User: The target is the putative 50S ribosomal protein L7Ae from Spiroplasma: MDEKGYNYLGLAMKARKISTGSTLLEQIKKKKVFLVLSVKTMGQTQEKRFSQKCFFYQIPYFNLLNETTLYEKLGINNIKVFGITDINLAKQIIGLITM

The starting minibinder is: GPPADDEEEEALLAAFPTKEEQQAAYRLGFMMSVARLSGKPPDLEEVRRFLRFLAENNKPAYRALKRMIEASDYDDGILEKFKEIADEVDAEAA

Modelled complex:
């Protein structure tokens, strides 16, 4: 994902359109999440957990985020998975991923 | 529709007993979910390939996945293309 993608992720965070941590799985079940992104270095157990959940709820899942870029661009170093809860922001981000 | 709880989810996944069957289902689900969000059609030849593989190797899993996708709120054009391919695969397996 290029610099524009990380900028949109930052925008989504500032707009409070991101679900993370323990609430993400609940938000997925409530159909509030339209796109899920995880860091490449996420452990296999958690990777499987989110990829399975996204498969069952038919949410695009991308294991493509770079932890160094998250830190440098957004000041993030302890969040490994991001659910986008705004469909328009999700569409913008996936457009940059699938160019 | 989607499973109601984690136990239903695990039961559905257990219908895919091999790693290859699970991977095919995930790739198909991924392609369809990307098409839904992006509004762009999926690679129809890949959709056919994964549907055919599941239909040949695990018919109950094939039917469950087909129902899951058809029950979703996909754009009508995408869903029509999916149904056409599924009908062709069903005819091959008859």
């Amino acid at each position: 994902m290029d610099e524009k993608g990380y900028n949109y992720l930052g925008l989504a965070m500032k707009a409070r359109k991101i679900s993370t941590g323990s609430t993400l799985l609940e938000q997925i079940k409530k159909k509030k999440v339209f796109l899920v992104l995880s860091v490449k270095t996420m452990g296999q157990t958690q990777e499987k957990r989110f990829s399975q959940k996204c498969f069952f709820y038919q949410i695009p899942y991308f294991n493509l985020l770079n932890e160094t870029t998250l830190y440098e661009k957004l000041g993030i170093n302890n969040i490994k998975v991001f659910g986008i809860t705004d469909i328009n922001l999700a569409k913008q981000i996936i457009g940059l991923i699938t160019m | 529709g989607p499973p109601a709880d984690d136990e239903e989810e695990e039961a559905l996944l257990a219908a895919f007993p091999t790693k290859e069957e699970q991977q095919a289902a995930y790739r198909l689900g991924f392609m369809m979910s990307v098409a839904r969000l992006s509004g762009k059609p999926p690679d129809l030849e890949e959709v056919r390939r994964f549907l055919r593989f599941l239909a040949e190797n695990n018919k109950p899993a094939y039917r469950a996945l087909k129902r899951m996708i058809e029950a979703s709120d996909y754009d009508d054009g995408i869903l029509e293309k999916f149904k056409e391919i599924a009908d062709e695969v069903d005819a091959e397996a008859a």

Where do they meet?

Reply: The site runs from a target helix carrying Gln52, Lys53, Phe55, Phe56 and Tyr57, through the Gln58–Pro60 loop, to Tyr61 and Phe62, with Lys29 and Ile94 nearby. All structures and outcomes here are model predictions, so experiments might show something different.

User: I'll name substitutions in the binder and the target residues they touch. The first candidate is E9K, Y26L and F30W. Glu9 salt-bridges Lys53 and touches Phe56, Tyr26 meets Gln52 and Phe55, and Phe30 meets Phe62. What is the binding consequence?

Reply: Greatly reduced predicted binding, with no reliable pose. Lysine may repel the target's Lys53, though the other substitutions could also contribute.

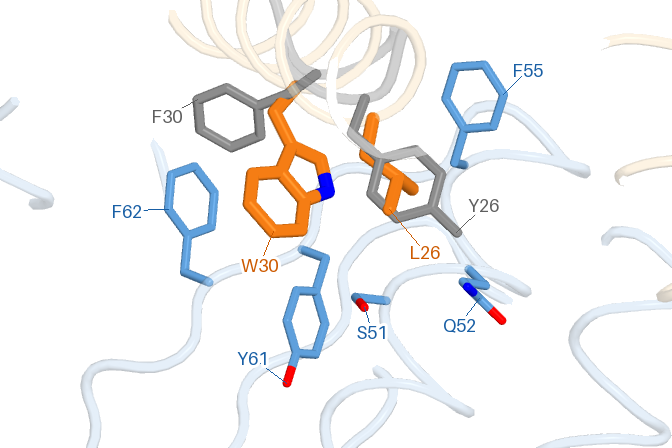
Y26L and F30W near target Gln52, Phe55 and Phe62, with old side chains gray, new ones orange and target residues blue. Each close-up shows one of several predicted models, with close polar atoms joined by dashes; some don't hold up in repeat predictions, and the text doesn't count them.

User: Evaluate D6N with L65R: better, worse or equivalent? Asp6 pairs with Lys29 and Lys53, and Leu65 rests on Phe55.

Reply: A far worse binder, by prediction. Asn6 loses both salt bridges and the pose shifts. Arg65 still reaches Phe55, but its charge probably suits that greasy surface poorly.

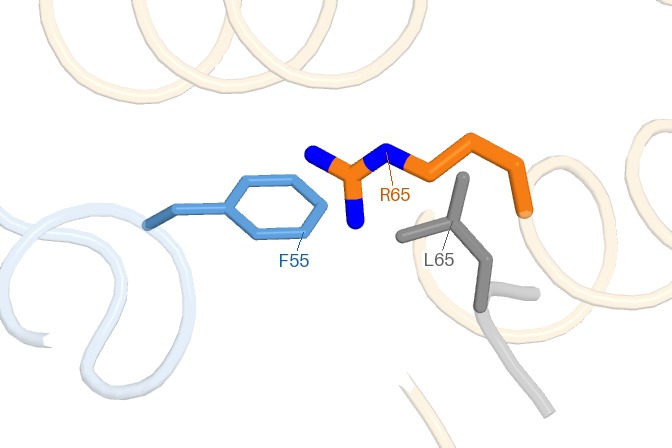
L65R beside target Phe55.

User: Stronger or weaker with D6E, Y26H and V34I? Asp6 holds those lysines, Tyr26 meets Gln52 and Phe55, and Val34 touches Phe62 and Ile94.

Reply: Much weaker in the model, which finds no dependable pose. The more polar histidine may cover Phe55 less well, but no substitution is isolated.

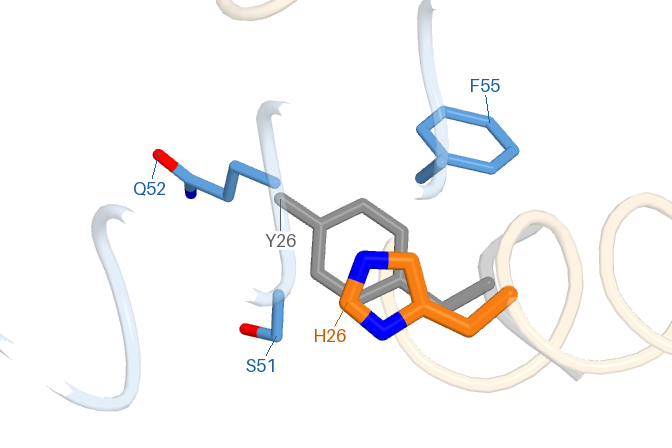
Y26H near target Ser51, Gln52 and Phe55.

User: Summarise E10R, Y26F and A93N. Only Tyr26 has steady contacts, with Gln52 and Phe55.

Reply: Enhanced predicted binding, so this becomes the working design. Phe26 keeps both partners, while Arg10 and Asn93 stay off the target. Binder Leu12 and Leu13 gain Phe55 and Glu8 gains Phe56, as Pro2 and Pro3 let go. Dropping the hydroxyl may favor this hydrophobic cluster, though credit belongs to the trio.

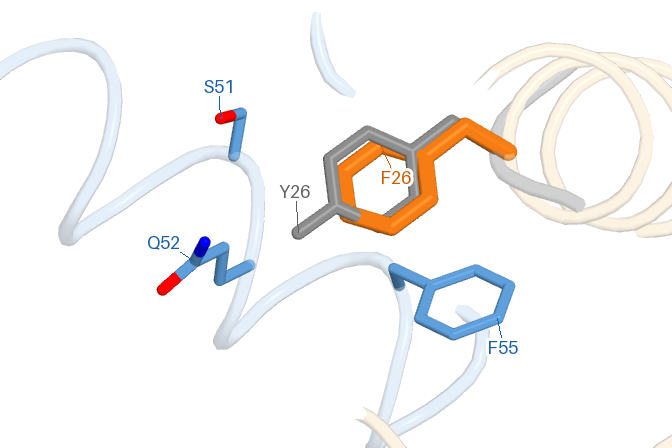
Y26F near target Ser51, Gln52 and Phe55.

User: How do F16Y, F30R and R36L compare? Phe16 grazes Phe55, Phe30 lies against Phe62, and Arg36 hydrogen-bonds to Gln58.

Reply: Worse, as modelled. Tyr16 settles on Phe55, and Arg30 keeps Phe62 while bonding to Tyr61's backbone. Leu36 cannot hydrogen-bond through its side chain and loses Gln58, perhaps outweighing those gains.

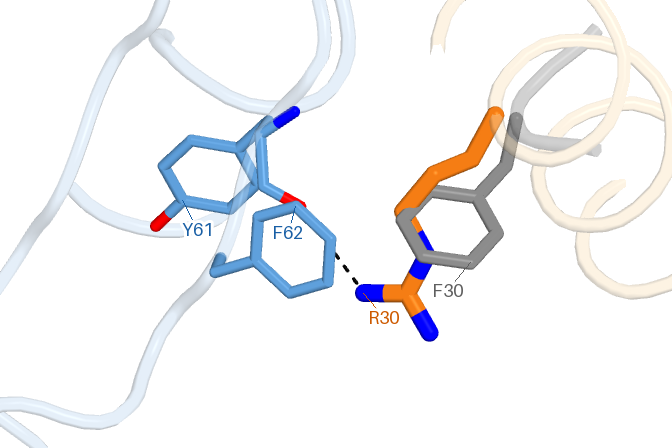
F30R beside target Tyr61 and Phe62.

User: Stronger or weaker with S33I and I69Q? Ser33 sits against Gln58, Ile59 and Pro60, and Ile69 brushes Gln58.

Reply: Predicted to be far weaker, with no trustworthy pose. Isoleucine may crowd the target loop, or glutamine may disturb the binder's own packing.

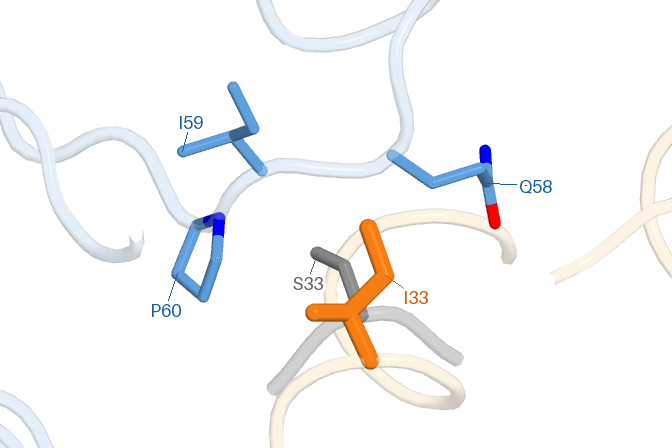
S33I against target Gln58, Ile59 and Pro60.

User: What follows from F30M and Y74L? Phe30 contacts Phe62, and Tyr74 skims Phe34.

Reply: Essentially unaltered predicted binding, so the working design stays. Met30 spreads across Pro60, Tyr61 and Phe62, while Leu74 has no steady contact. A flexible hydrophobic chain apparently can replace the ring.

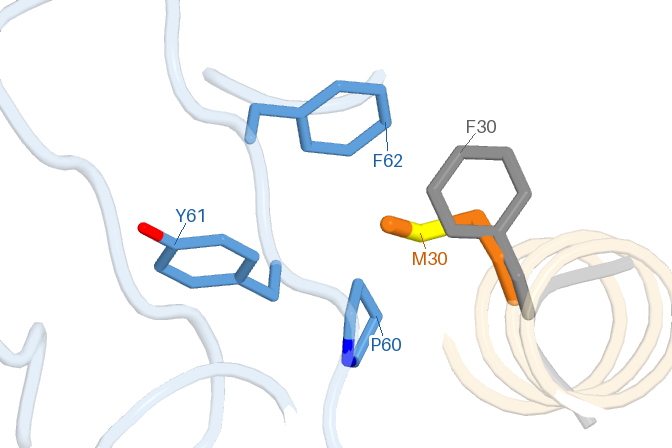
F30M beside target Pro60, Tyr61 and Phe62.

User: Evaluate L37V with Y74L. Leu37 touches Leu35, Pro60, Ala90, Lys91 and Ile94, and Tyr74 skims Phe34.

Reply: A better predicted binder, and the new working design. Val37 keeps just Pro60 and Ile94, and Leu74 stays clear. Binder Phe30 moves from Phe62 toward Ser51 and Cys54, and Phe26 gains Ser51. The smaller valine may let the helix seat better. Y74L also appeared in the previous, neutral candidate, which points toward L37V without proving it.

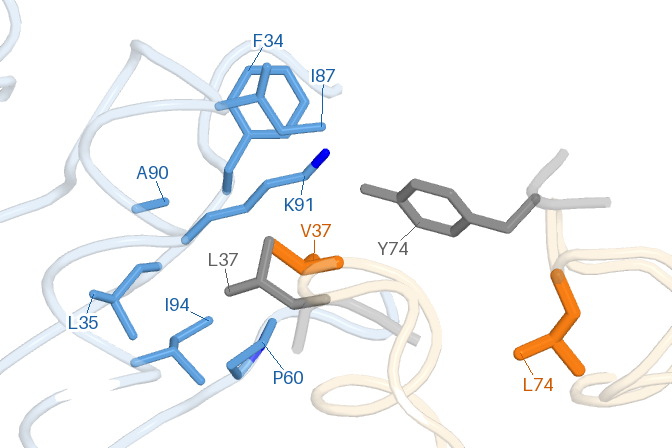
L37V and Y74L near target Phe34, Leu35, Pro60 and Ile94.

User: Stronger or weaker with E8P, E9D and V37N? Glu8 leans on Phe56, Glu9 on Lys53 and Phe56, and Val37 on Pro60 and Ile94.

Reply: Much weaker by prediction, without a convincing pose. Proline may disrupt the first helix, and asparagine brings a polar group to a hydrophobic patch.

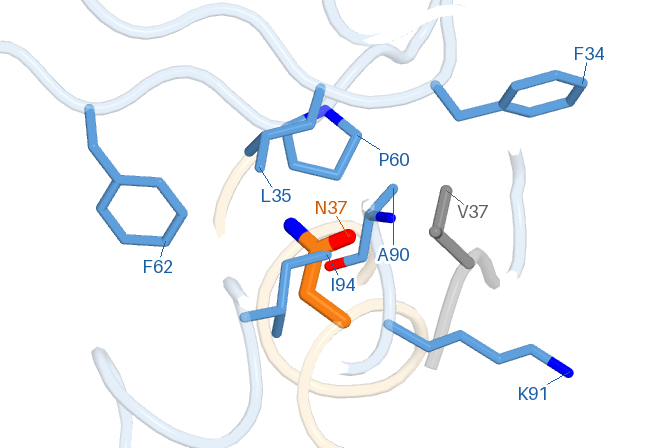
V37N near target Pro60 and Ile94, with the variant laid onto the earlier design's pose.

User: Summarise A25P with G29Y. Ala25 rests on Phe55, which Gly29 only grazes.

Reply: Sharply reduced predicted binding, and the pose is unresolved. Proline could kink the second helix, while tyrosine may fill space that the target's Phe55 needs.

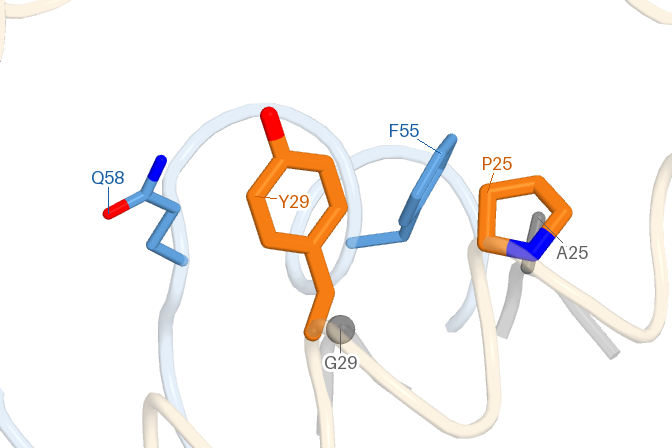
G29Y and A25P near target Phe55 and Gln58.

User: Are F26M, S33I and V34I better or worse? Phe26 meets Ser51, Gln52 and Phe55, Ser33 the Gln58–Pro60 loop, and Val34 Pro60 and Phe62.

Reply: Worse in the model. All keep their partners and Ile33 adds Phe55, but the pose shifts. Binder Asp6 and Glu9 lose their salt bridges, though Glu8 picks up Lys53. Isoleucine thus fits at 33, but the added bulk may displace the binder.

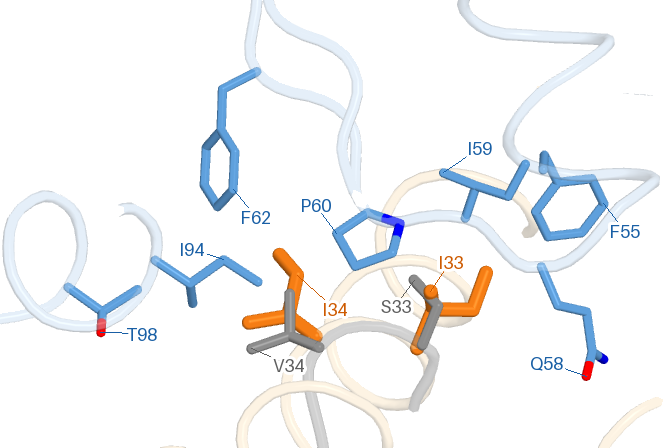
S33I and V34I near target Phe55, Gln58, Pro60 and Phe62.

User: Stronger or weaker with F30H, L44K and D76R? Phe30 touches Ser51, Cys54, Phe55 and Tyr61, and the others have no steady partner.

Reply: Neither; the predictions are about equal, and the working design stands. His30 bonds to Tyr61's backbone and meets Phe62, perhaps offsetting the lost packing. Lys44 and Arg76 stay off the target.

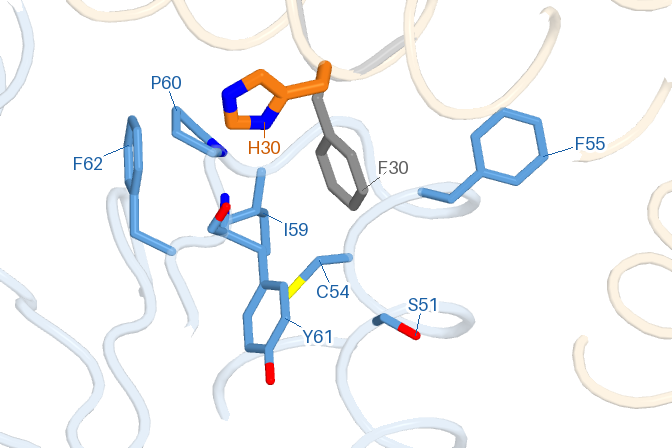
F30H near target Cys54, Phe55, Tyr61 and Phe62.

User: What comes of E9D and F26N? Glu9 engages Lys53 and Phe56, and Phe26 covers Ser51, Gln52 and Phe55.

Reply: Reduced predicted binding. Asp9 keeps the salt bridge and packing, whereas Asn26 hardly reaches Phe55. Losing that ring is the likelier cause, although binder Asp6 also releases Lys29.

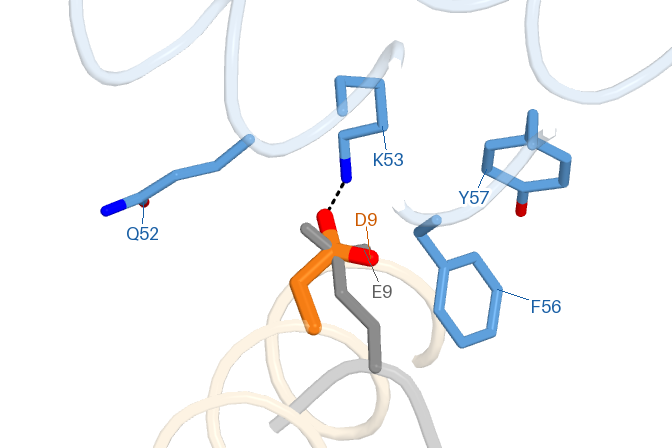
E9D near target Lys53 and Phe56.

User: Evaluate E9M, F30H and M68N. Glu9 pairs with Lys53, Phe30 touches Ser51, Cys54, Phe55 and Tyr61, and Met68 packs and bonds with Gln58.

Reply: A worse predicted binder. His30 repeats its earlier contacts, so suspicion falls on the others. Met9 packs but forms no salt bridge, and Asn68 bonds to Gln58 without packing against it.

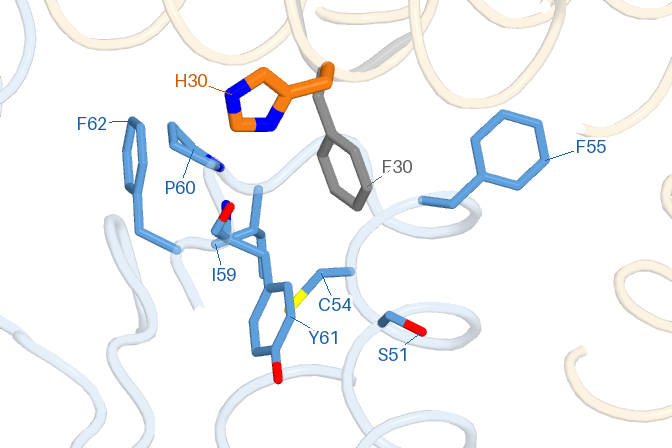
F30H beside target Phe55, Tyr61 and Phe62.

User: Stronger or weaker with L12F, L13M and L65Y? All three leucines touch Phe55, with Leu12 also on Phe56 and Leu13 on Gln52.

Reply: Weaker, as computed. All still reach Phe55, but Met13 loses Gln52, and binder Phe30 leaves Ser51, Cys54 and Phe55. Larger rings may crowd the cluster.

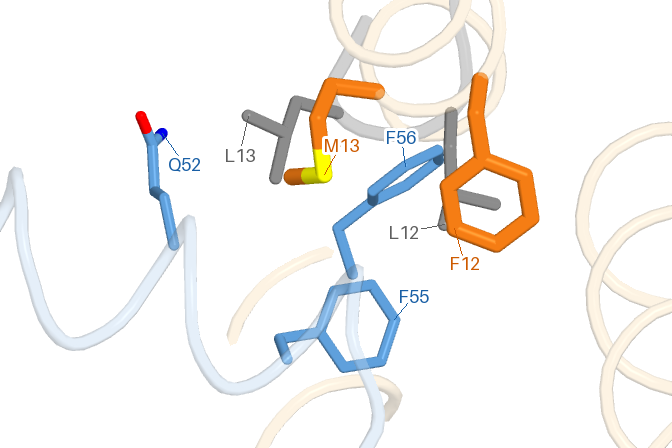
L12F and L13M near target Gln52, Phe55 and Phe56.

User: Summarise D5Y, E9V and M68Q. Asp5 brushes Phe56 and Tyr57, Glu9 engages Lys53 and Phe56, and Met68 holds Gln58.

Reply: Reduced predicted binding. Tyr5 only grazes Arg49, and Gln68 stays on Gln58 while bonding to Phe56's backbone. Val9 touches Gln52 and Lys53 but loses Phe56 and the salt bridge, a plausible cost.

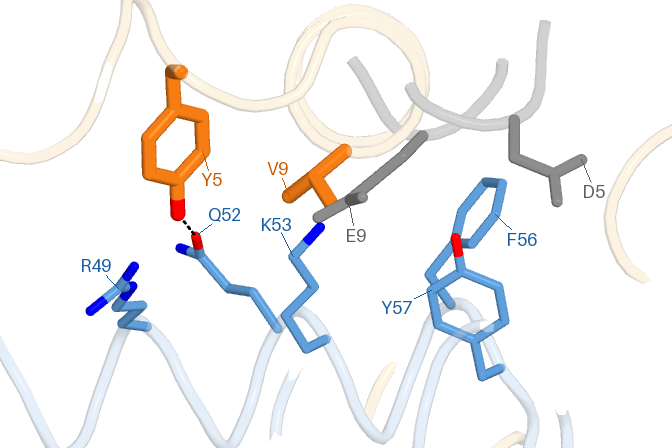
E9V and D5Y near target Arg49, Gln52, Lys53 and Phe56.

User: Better or worse with E9Q, L12A and S38A? Glu9 engages Lys53 and Phe56, Leu12 spans Phe55 and Phe56, and Ser38 skims Lys91 and Ile94.

Reply: Far worse, by prediction. Gln9 hydrogen-bonds to Gln52 and Lys53 but lacks the charge, Ala12 loses Phe55, and Ala38 remains marginal. Lost charge pairing and thinner hydrophobic cover probably add up.

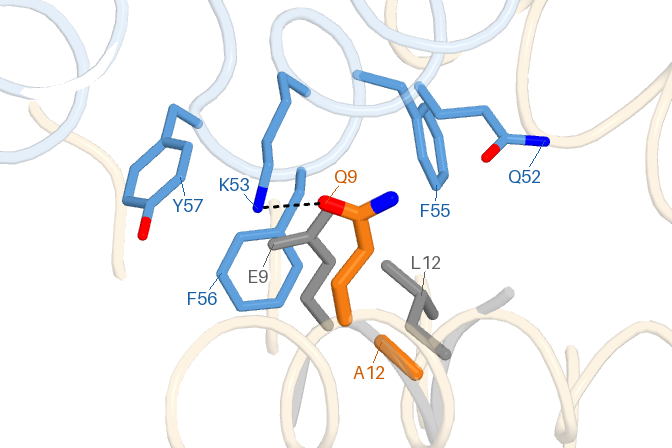
E9Q and L12A near target Lys53, Phe55 and Phe56.

User: Which design is best overall?

Reply: The one carrying E10R, Y26F, L37V, Y74L and A93N, predicted to bind far better than the start, with a confident interface: GPPADDEEERALLAAFPTKEEQQAAFRLGFMMSVARVSGKPPDLEEVRRFLRFLAENNKPAYRALKRMIEASDLDDGILEKFKEIADEVDAENA

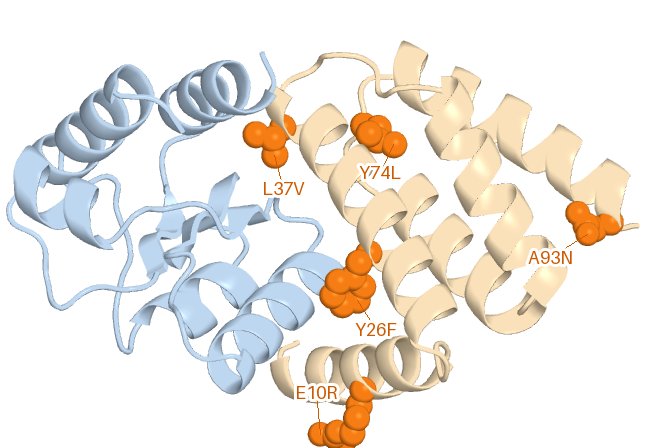
The final complex, target pale blue and binder pale orange, with side chains that differ from the start as orange spheres.

User: What does this target want from a binder?

Reply: The predictions favor hydrophobic cover for the target's Phe55 and Phe56, from binder Leu12, Leu13, Phe16, Phe26 and Leu65, with small residues at 25 and 29. They favor acids at binder positions 6 and 9, facing target Lys29 and Lys53. Along the target's Gln58–Phe62 stretch and Ile94, compact Ser33, Val34 and Val37 do well, while Arg36 and Met68 hydrogen-bond to Gln58. Binder position 30 is more forgiving, accepting phenylalanine, methionine or histidine.

The predictions argue against helix prolines, extra bulk at 29 or 33, polar residues at 26 or 37, and removing those acids. Since every candidate combines substitutions, these preferences remain inferences.